Q: What is the target, and where does the binder sit?

A: It is an endonuclease from Desulfosarcina widdelii, possibly just one domain. The binder, a nanobody, is modelled against a strand and its neighbouring helices and loops, a mixed surface of charged and hydrophobic residues. All structures and binding outcomes here come from computation rather than experiment.

Q: The target sequence is MSKLEKNWVVYLVRCSDHSLYCGISSDLEKRLECHNQGTGAKYTRSRRPVKLLAASAGMTKSDALKLEYRIKQTPADKKLSVLENLGQDVCRPD

The starting nanobody is QVQLQESGGGLVQPGGSLRLSCAASGSTSSIGASGWYRQVPGKERELVATISRRGVTDFADSARGRFTISRGNAKNTVYLQMNNLKPEDTAVYYCWSNVYRGMYRETWGQGTQVTVSS

Predicted structure:
């Protein structure tokens, strides 16, 4: 089928210690459940519960990985704005 | 723009019950996870209850066993049923939801006062 499947999102959660964690997923709700059950990521396991701050529109996995990398290199106080600026679906003029 | 509007707060006697509602209004394509926080003046907001899009719920220890959280049929409304209320439950209760408008963003309501006093 299509190599253009855009079912991946980049997401940002706030952890219980108020720190931020950035990840990608093709099933965001399931991924958030994993984080809060302690089977998600090492970083979030000791910092539960986590709450979703934002998640991008769907994109290819390659694009999601690129954006995730950029956000991980971004200072914490700028991560949300970078996600907002680069993660929106602005090409749905419908 | 999506707005969340809480309702159902008020004054109640200890042991009583209240049902809070949170309705999303405005243009929206979908509502994800939702929940309730509460805040006593001078303190940080604290989690009360959450409900995922698929209906999985979770509660703070202070609420577990006394409160329930649910969604309305249209899934744009979230309810918090509070039973056996105690003076310690007095606070402003805030609804929050992850709302999709080109991307998911957390959105907060303006709050509704719950006062439990004898």
């Amino acid at each position: 089928m299509s190599k253009l499947e855009k079912n991946w999102v980049v997401y940002l959660v706030r952890c219980s210690d108020h720190s931020l964690y950035c990840g990608i997923s093709s099933d965001l709700e399931k991924r958030l459940e994993c984080h809060n059950q302690g089977t998600g990521a090492k970083y979030t396991r000791s910092r539960r519960p986590v709450k979703l701050l934002a998640a991008s529109a769907g994109m290819t996995k390659s694009d999601a990985l690129k954006l995730e990398y950029r956000i991980k290199q971004t200072p914490a106080d700028k991560k949300l704005s970078v996600l907002e600026n680069l993660g929106q679906d602005v090409c749905r003029p419908d | 723009q999506v707005q969340l509007q809480e309702s159902g707060g008020g004054l109640v006697q200890p042991g009583g019950s209240l049902r809070l509602s949170c309705a999303a209004s405005g243009s929206t394509s979908s509502i994800g996870a939702s929940g309730w926080y509460r805040q006593v003046p001078g303190k940080e907001r604290e989690l009360v209850a959450t409900i995922s899009r698929r209906g999985v719920t979770d509660f703070a220890d202070s609420a577990r066993g006394r409160f329930t959280i649910s969604r309305g049929n249209a899934k744009n409304t979230v309810y918090l049923q509070m039973n056996n209320l105690k003076p310690e439950d007095t606070a402003v209760y805030y609804c929050w939801s992850n709302v999709y408008r080109g991307m998911y963003r957390e959105t907060w309501g303006q709050g509704t006062q719950v006062t439990v006093s004898s």

How do the two meet?

A: Numbering sequentially along each chain, the binder's CDR3 loop runs along target residues Lys51 to Ser56 and reaches Glu84 and Asp89. Its CDR2 loop faces the target's Asp27 and Glu29. Each round compares one binder mutation with the baseline, the best design so far.

Q: Is the binder with glutamate 106 to arginine predicted to be weaker or stronger?

A: Much weaker. Glu106 in CDR3 forms a salt bridge with the target's Lys51, and both packs against and shares a backbone hydrogen bond with its Leu53. The variant has no reliable pose, probably because arginine turns attraction to Lys51 into repulsion.

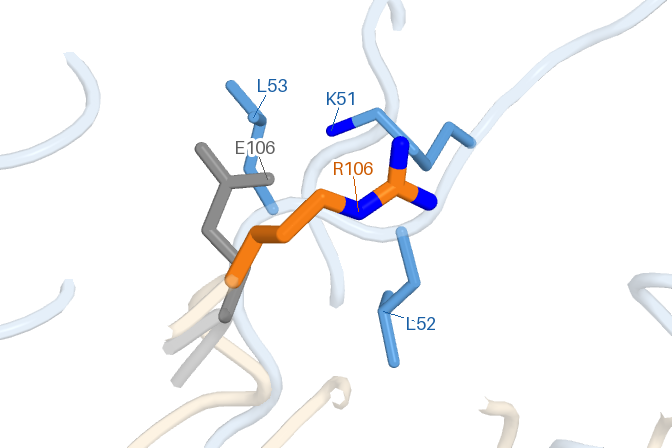
Glutamate 106 to arginine, overlaid on the baseline pose near target Lys51 and Leu53, with the old side chain gray, the new one orange and target residues blue. Here and below, any dashes link polar atoms that lie close in one sampled model; the description keeps to bonds found in a majority of the models.

Q: What happens to predicted affinity when tyrosine 104 to glycine is introduced?

A: It falls sharply. Tyr104 in CDR3 rests against the target's Ala55, and their backbones are hydrogen bonded. With glycine, the binder cannot be placed confidently. Losing the ring presumably removes packing and loosens the loop.

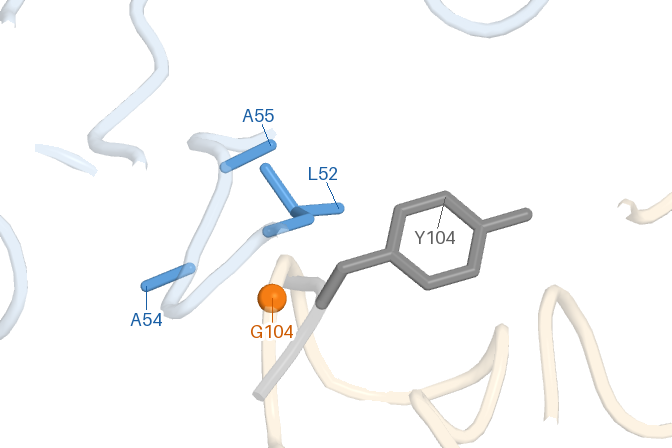
Tyrosine 104 to glycine, overlaid on the baseline pose near target Leu52, Ala54 and Ala55.

Q: Does asparagine 98 to aspartate strengthen or weaken the modelled complex?

A: It weakens it greatly. Asn98 in CDR3 lies against the target's Leu52 and hydrogen bonds to its backbone, whereas the variant finds no dependable position. Aspartate has a similar shape but lacks the amide's hydrogen bond donor and adds a charge, either of which could matter.

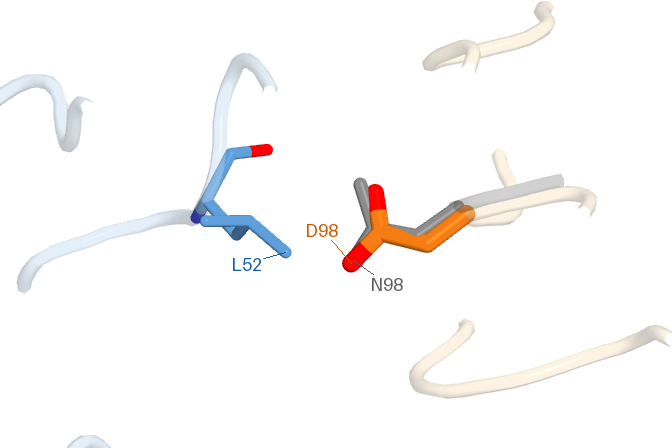
Asparagine 98 to aspartate, overlaid on the baseline pose near target Leu52.

Q: What happens to predicted binding if we go with tryptophan 96 to glutamine?

A: It is roughly unchanged, so the baseline stays. Trp96 in CDR3 leans on the target's Lys51, while glutamine makes no lasting contact. The binder's Tyr37 switches from packing against Lys51 to hydrogen bonding with it, which may compensate, and its Ser52 and Arg54 lose some contact with target Glu29. This ring appears dispensable.

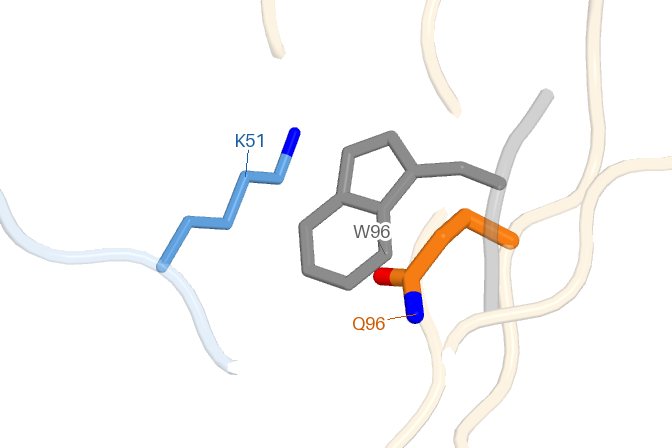
Tryptophan 96 to glutamine, near target Lys51.

Q: Is it true that tyrosine 104 to leucine would leave predicted binding unaffected?

A: No, it drops steeply. The tyrosine's contacts with target Ala55 give way to an uncertain pose. Hydrophobicity alone seems insufficient, perhaps because branched leucine cannot reproduce a ring's flat surface.

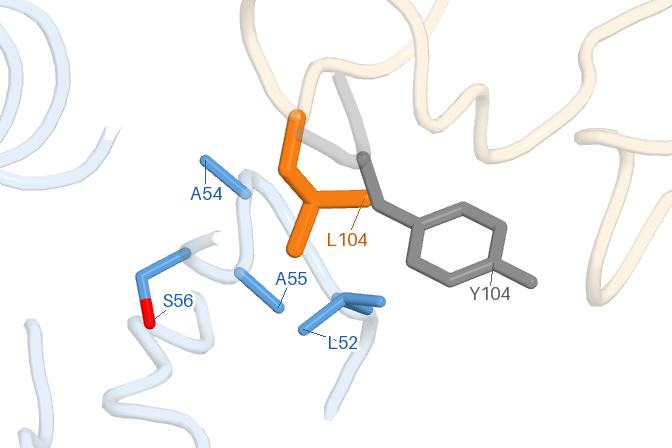
Tyrosine 104 to leucine, overlaid on the baseline pose near target Leu52, Ala55 and Ser56.

Q: For tyrosine 104 to arginine, which way does computed binding move?

A: Far downward. Arginine is long and has a flat tip, yet no convincing pose remains to preserve the contacts with target Ala55. A flexible, charged side chain probably suits this nonpolar spot poorly.

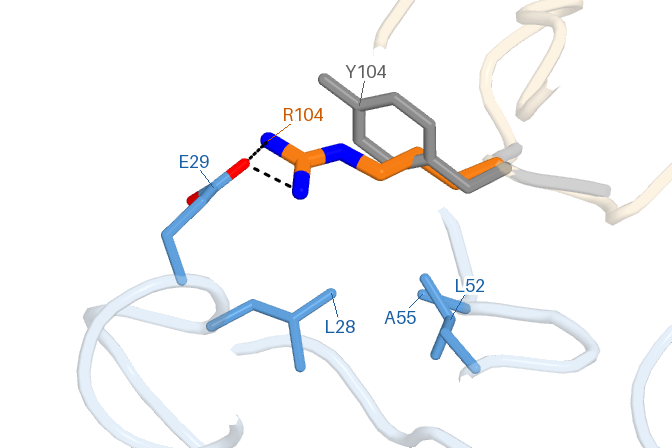
Tyrosine 104 to arginine, near target Leu28, Glu29, Leu52 and Ala55.

Q: Weaker or stronger in the predictions: arginine 105 to valine?

A: Weaker by a wide margin. Arg105 in CDR3 lies against the target's Leu80 and Glu84, forming a salt bridge with the latter. The variant's placement is uncertain. Short, neutral valine offers neither the reach nor the charge, which likely explains the loss.

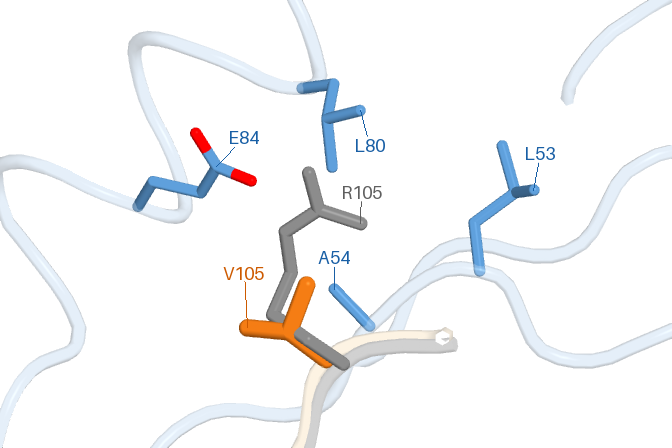
Arginine 105 to valine, near target Leu80 and Glu84.

Q: What happens to expected affinity with tyrosine 104 to glutamate?

A: It falls a long way. The ring against target Ala55 is gone, and no trustworthy pose emerges. Shielding a carboxylate from water is costly, and an alanine offers no charge in return, a plausible reason for the drop.

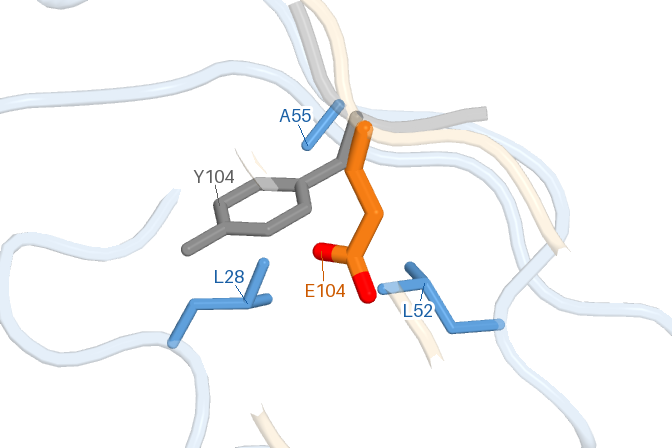
Tyrosine 104 to glutamate, near target Leu28, Leu52 and Ala55.

Q: Does tyrosine 104 to aspartate strengthen or weaken the predicted complex?

A: It weakens it severely, again without a settled pose. Aspartate could in principle keep the backbone hydrogen bond to target Ala55, as could the other replacements. That suggests the bond needs a suitable side chain to hold it in place.

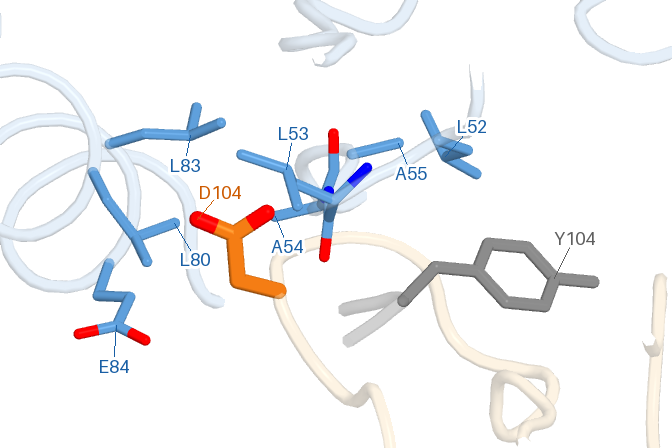
Tyrosine 104 to aspartate, overlaid on the baseline pose near target Leu52, Ala54 and Ala55.

Q: And modelled binding if we go with arginine 54 to proline?

A: It gets much weaker. Arg54 in CDR2 forms salt bridges with the target's Asp27 and Glu29, and also touches Glu29 through packing and a backbone hydrogen bond. The variant cannot be positioned reliably. Proline removes the charge and the backbone NH while constraining the loop, and any of these could contribute.

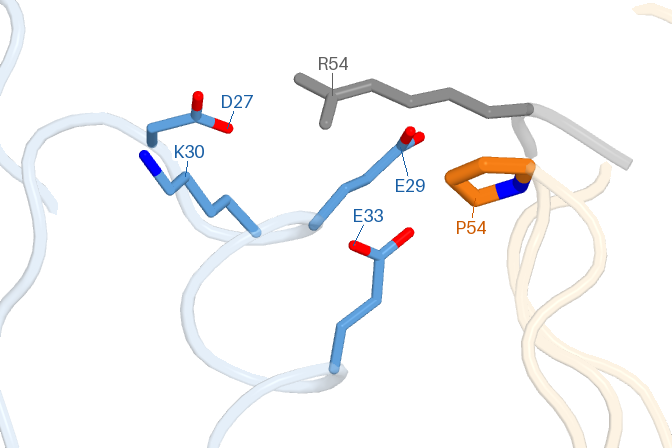
Arginine 54 to proline, near target Asp27 and Glu29.

Q: Would glutamate 106 to lysine leave predicted binding unaffected?

A: No, it drops heavily. The salt bridge to target Lys51 is no longer possible, and the pose becomes uncertain. Lysine and arginine fare alike here, consistent with charge repulsion.

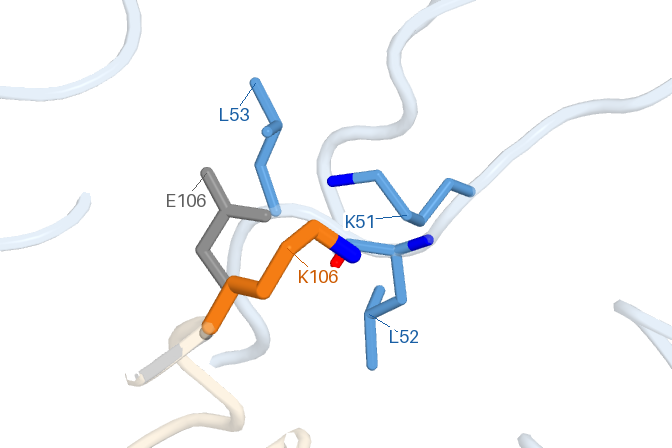
Glutamate 106 to lysine, overlaid on the baseline pose near target Lys51 and Leu53.

Q: In which direction does tryptophan 96 to arginine move computed binding?

A: Steeply downward. Packing against target Lys51 gives way to an unresolved pose. Since neutral glutamine is tolerated, the likely trouble is a positive charge beside that lysine, more than the missing ring.

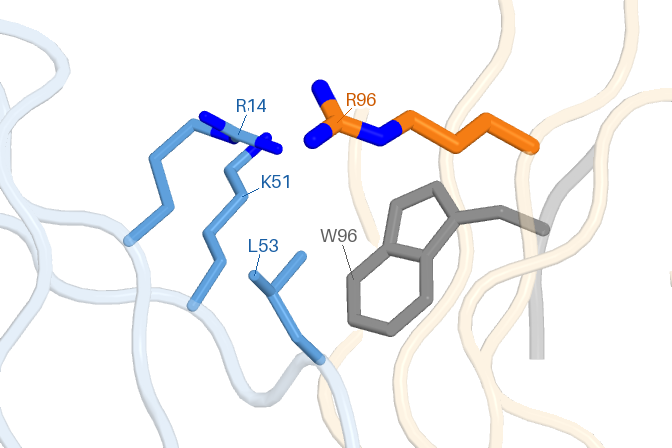
Tryptophan 96 to arginine, near target Arg14, Lys51 and Leu53.

Q: Is glycine 102 to alanine predicted to make the binder weaker or stronger?

A: Weaker. Gly102 in CDR3 shares a backbone hydrogen bond with the target's Asp89, and the alanine variant has no secure pose. The loop may need a backbone shape that glycine adopts more easily, or may lack room for a methyl group.

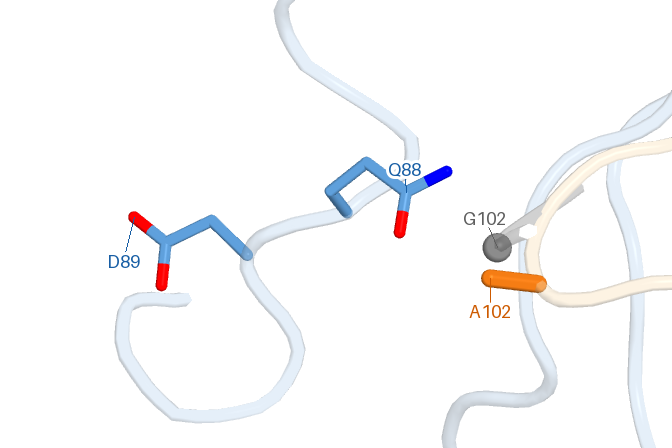
Glycine 102 to alanine, near target Gln88 and Asp89.

Q: What happens to predicted affinity with tyrosine 100 to phenylalanine?

A: It falls. Tyr100 in CDR3 only grazes the target's Ala57, yet removing its hydroxyl leaves the pose in doubt. So light a contact does not explain the result.

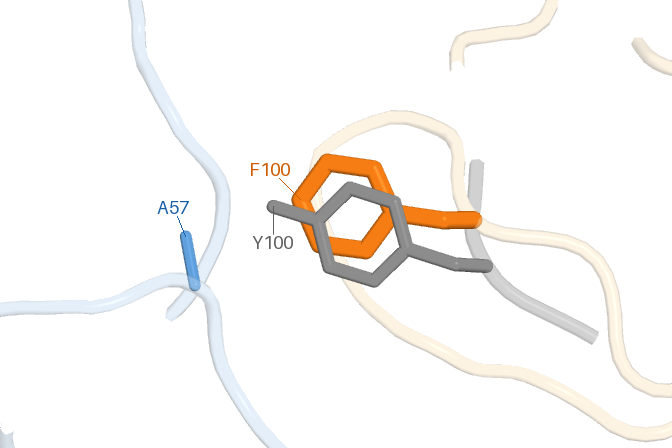
Tyrosine 100 to phenylalanine, near target Ala57.

Q: Does tyrosine 104 to tryptophan strengthen or weaken the modelled complex?

A: It strengthens it, and Trp104 joins the baseline. Tryptophan keeps both the packing and the backbone hydrogen bond with target Ala55. With the contacts unchanged, the reason is an inference: a broader ring may fill the space better. That would fit the losses with all the nonaromatic replacements.

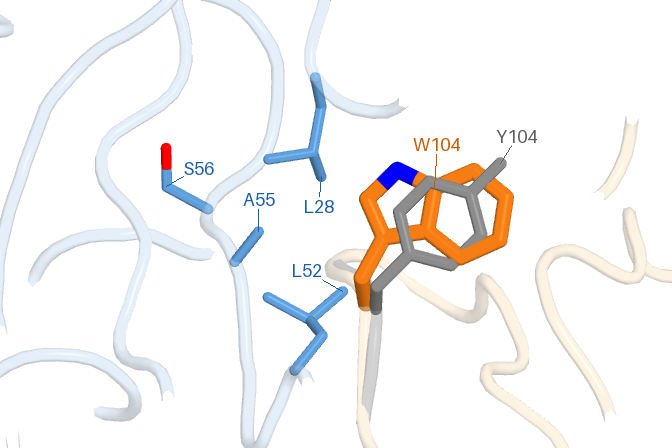
Tyrosine 104 to tryptophan, near target Leu28, Leu52, Ala55 and Ser56.

Q: What happens to predicted binding if we go with serine 30 to asparagine?

A: It improves greatly, and Asn30 is carried forward alongside Trp104. Neither serine nor asparagine at this CDR1 position touches the target consistently. Elsewhere, the binder's framework gains packing, with Glu44 against target His18 and Leu47 against target Pro49 and Val50, while its Glu106 loses the backbone hydrogen bond to target Leu53. The binder may sit differently, but the contacts do not show how Asn30 would cause that.

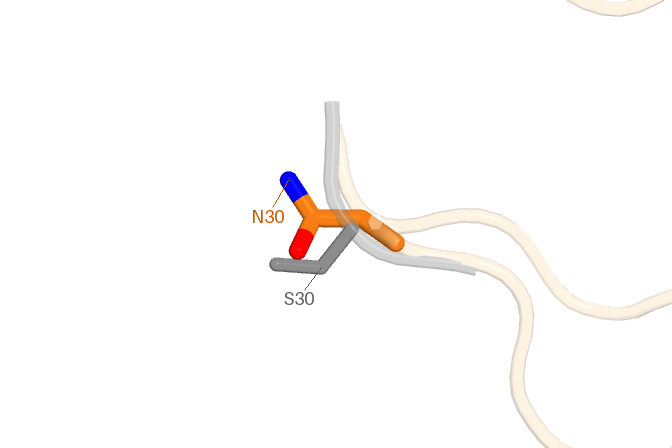
Serine 30 to asparagine, with no target residue close enough to be drawn.

Q: Is it true that phenylalanine 59 to tyrosine would leave expected binding unaffected?

A: No, it drops. Either ring at this CDR2 position just brushes the target's Pro49. However, the neighbouring binder residue Asp58 loses the salt bridge it makes with target Arg48 in the current baseline, so the added hydroxyl may act indirectly.

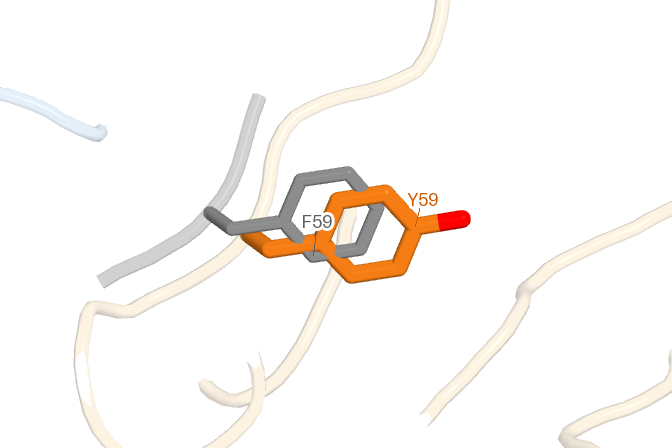
Phenylalanine 59 to tyrosine, with no target residue close enough to be drawn.

Q: For arginine 53 to phenylalanine, what is the direction of any predicted change?

A: Downward. In the baseline, Arg53 in CDR2 packs against the target's Glu29 and forms a salt bridge with it. Phenylalanine keeps the packing and adds target Leu32 and Leu52, but gives up the charge pair. The binder's Arg54 gains packing with target Glu33, and its Glu106 regains the backbone bond to target Leu53, while the framework contacts with target His18, Pro49 and Val50 disappear. The losses apparently outweigh the gains.

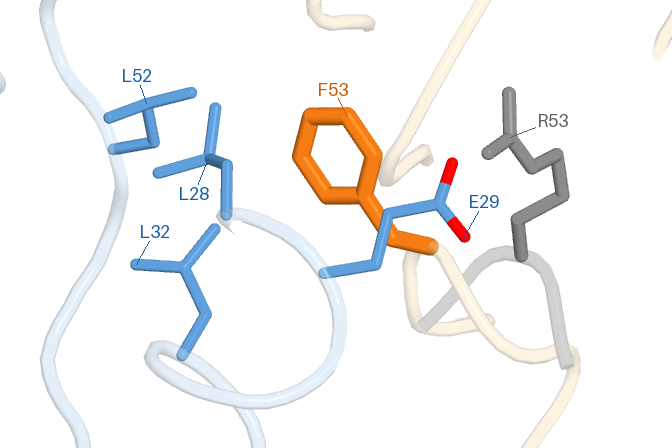
Arginine 53 to phenylalanine, near target Leu28, Glu29, Leu32 and Leu52.

Q: Which design comes out best overall?

A: The one combining tyrosine 104 to tryptophan with serine 30 to asparagine. It is predicted to bind far better than the starting nanobody, though confidence in its interface is only moderate.

Its sequence is QVQLQESGGGLVQPGGSLRLSCAASGSTSNIGASGWYRQVPGKERELVATISRRGVTDFADSARGRFTISRGNAKNTVYLQMNNLKPEDTAVYYCWSNVYRGMWRETWGQGTQVTVSS

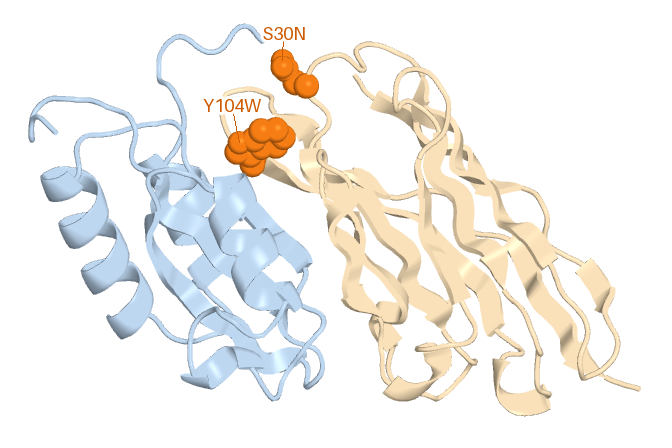
The whole final complex, with the target pale blue, the binder pale orange and the mutated side chains Asn30 and Trp104 as orange spheres.

Q: What does this target want from a binder?

A: The predictions favor a CDR3 fitted closely along the target's strand. Binder position 104 needs a large aromatic side chain, preferably tryptophan, which in the final model packs against target Ala55 and Leu28. Asn98 supplies an amide for the backbone of target Leu52, and Gly102 pairs with the backbone of target Asp89. Met103 packs against target Ala55, Ser56, Leu83, Glu84 and Gln88, though no round tests it.

They also favor complementary charges: binder Glu106 opposite target Lys51, Arg105 opposite Glu84, Arg53 and Arg54 opposite the acidic patch at Glu29 and Glu33, and probably Asp58 opposite Arg48. Binder Asn30, Tyr100 and Phe59 are preferred despite little or no direct contact, and position 96 accepts tryptophan or glutamine.

In the binder, the predictions argue against positive charge at 96 or 106, nonaromatic residues at 104, aspartate at 98, alanine at 102, proline at 54, and trading the arginines at 53 or 105 for hydrophobic side chains.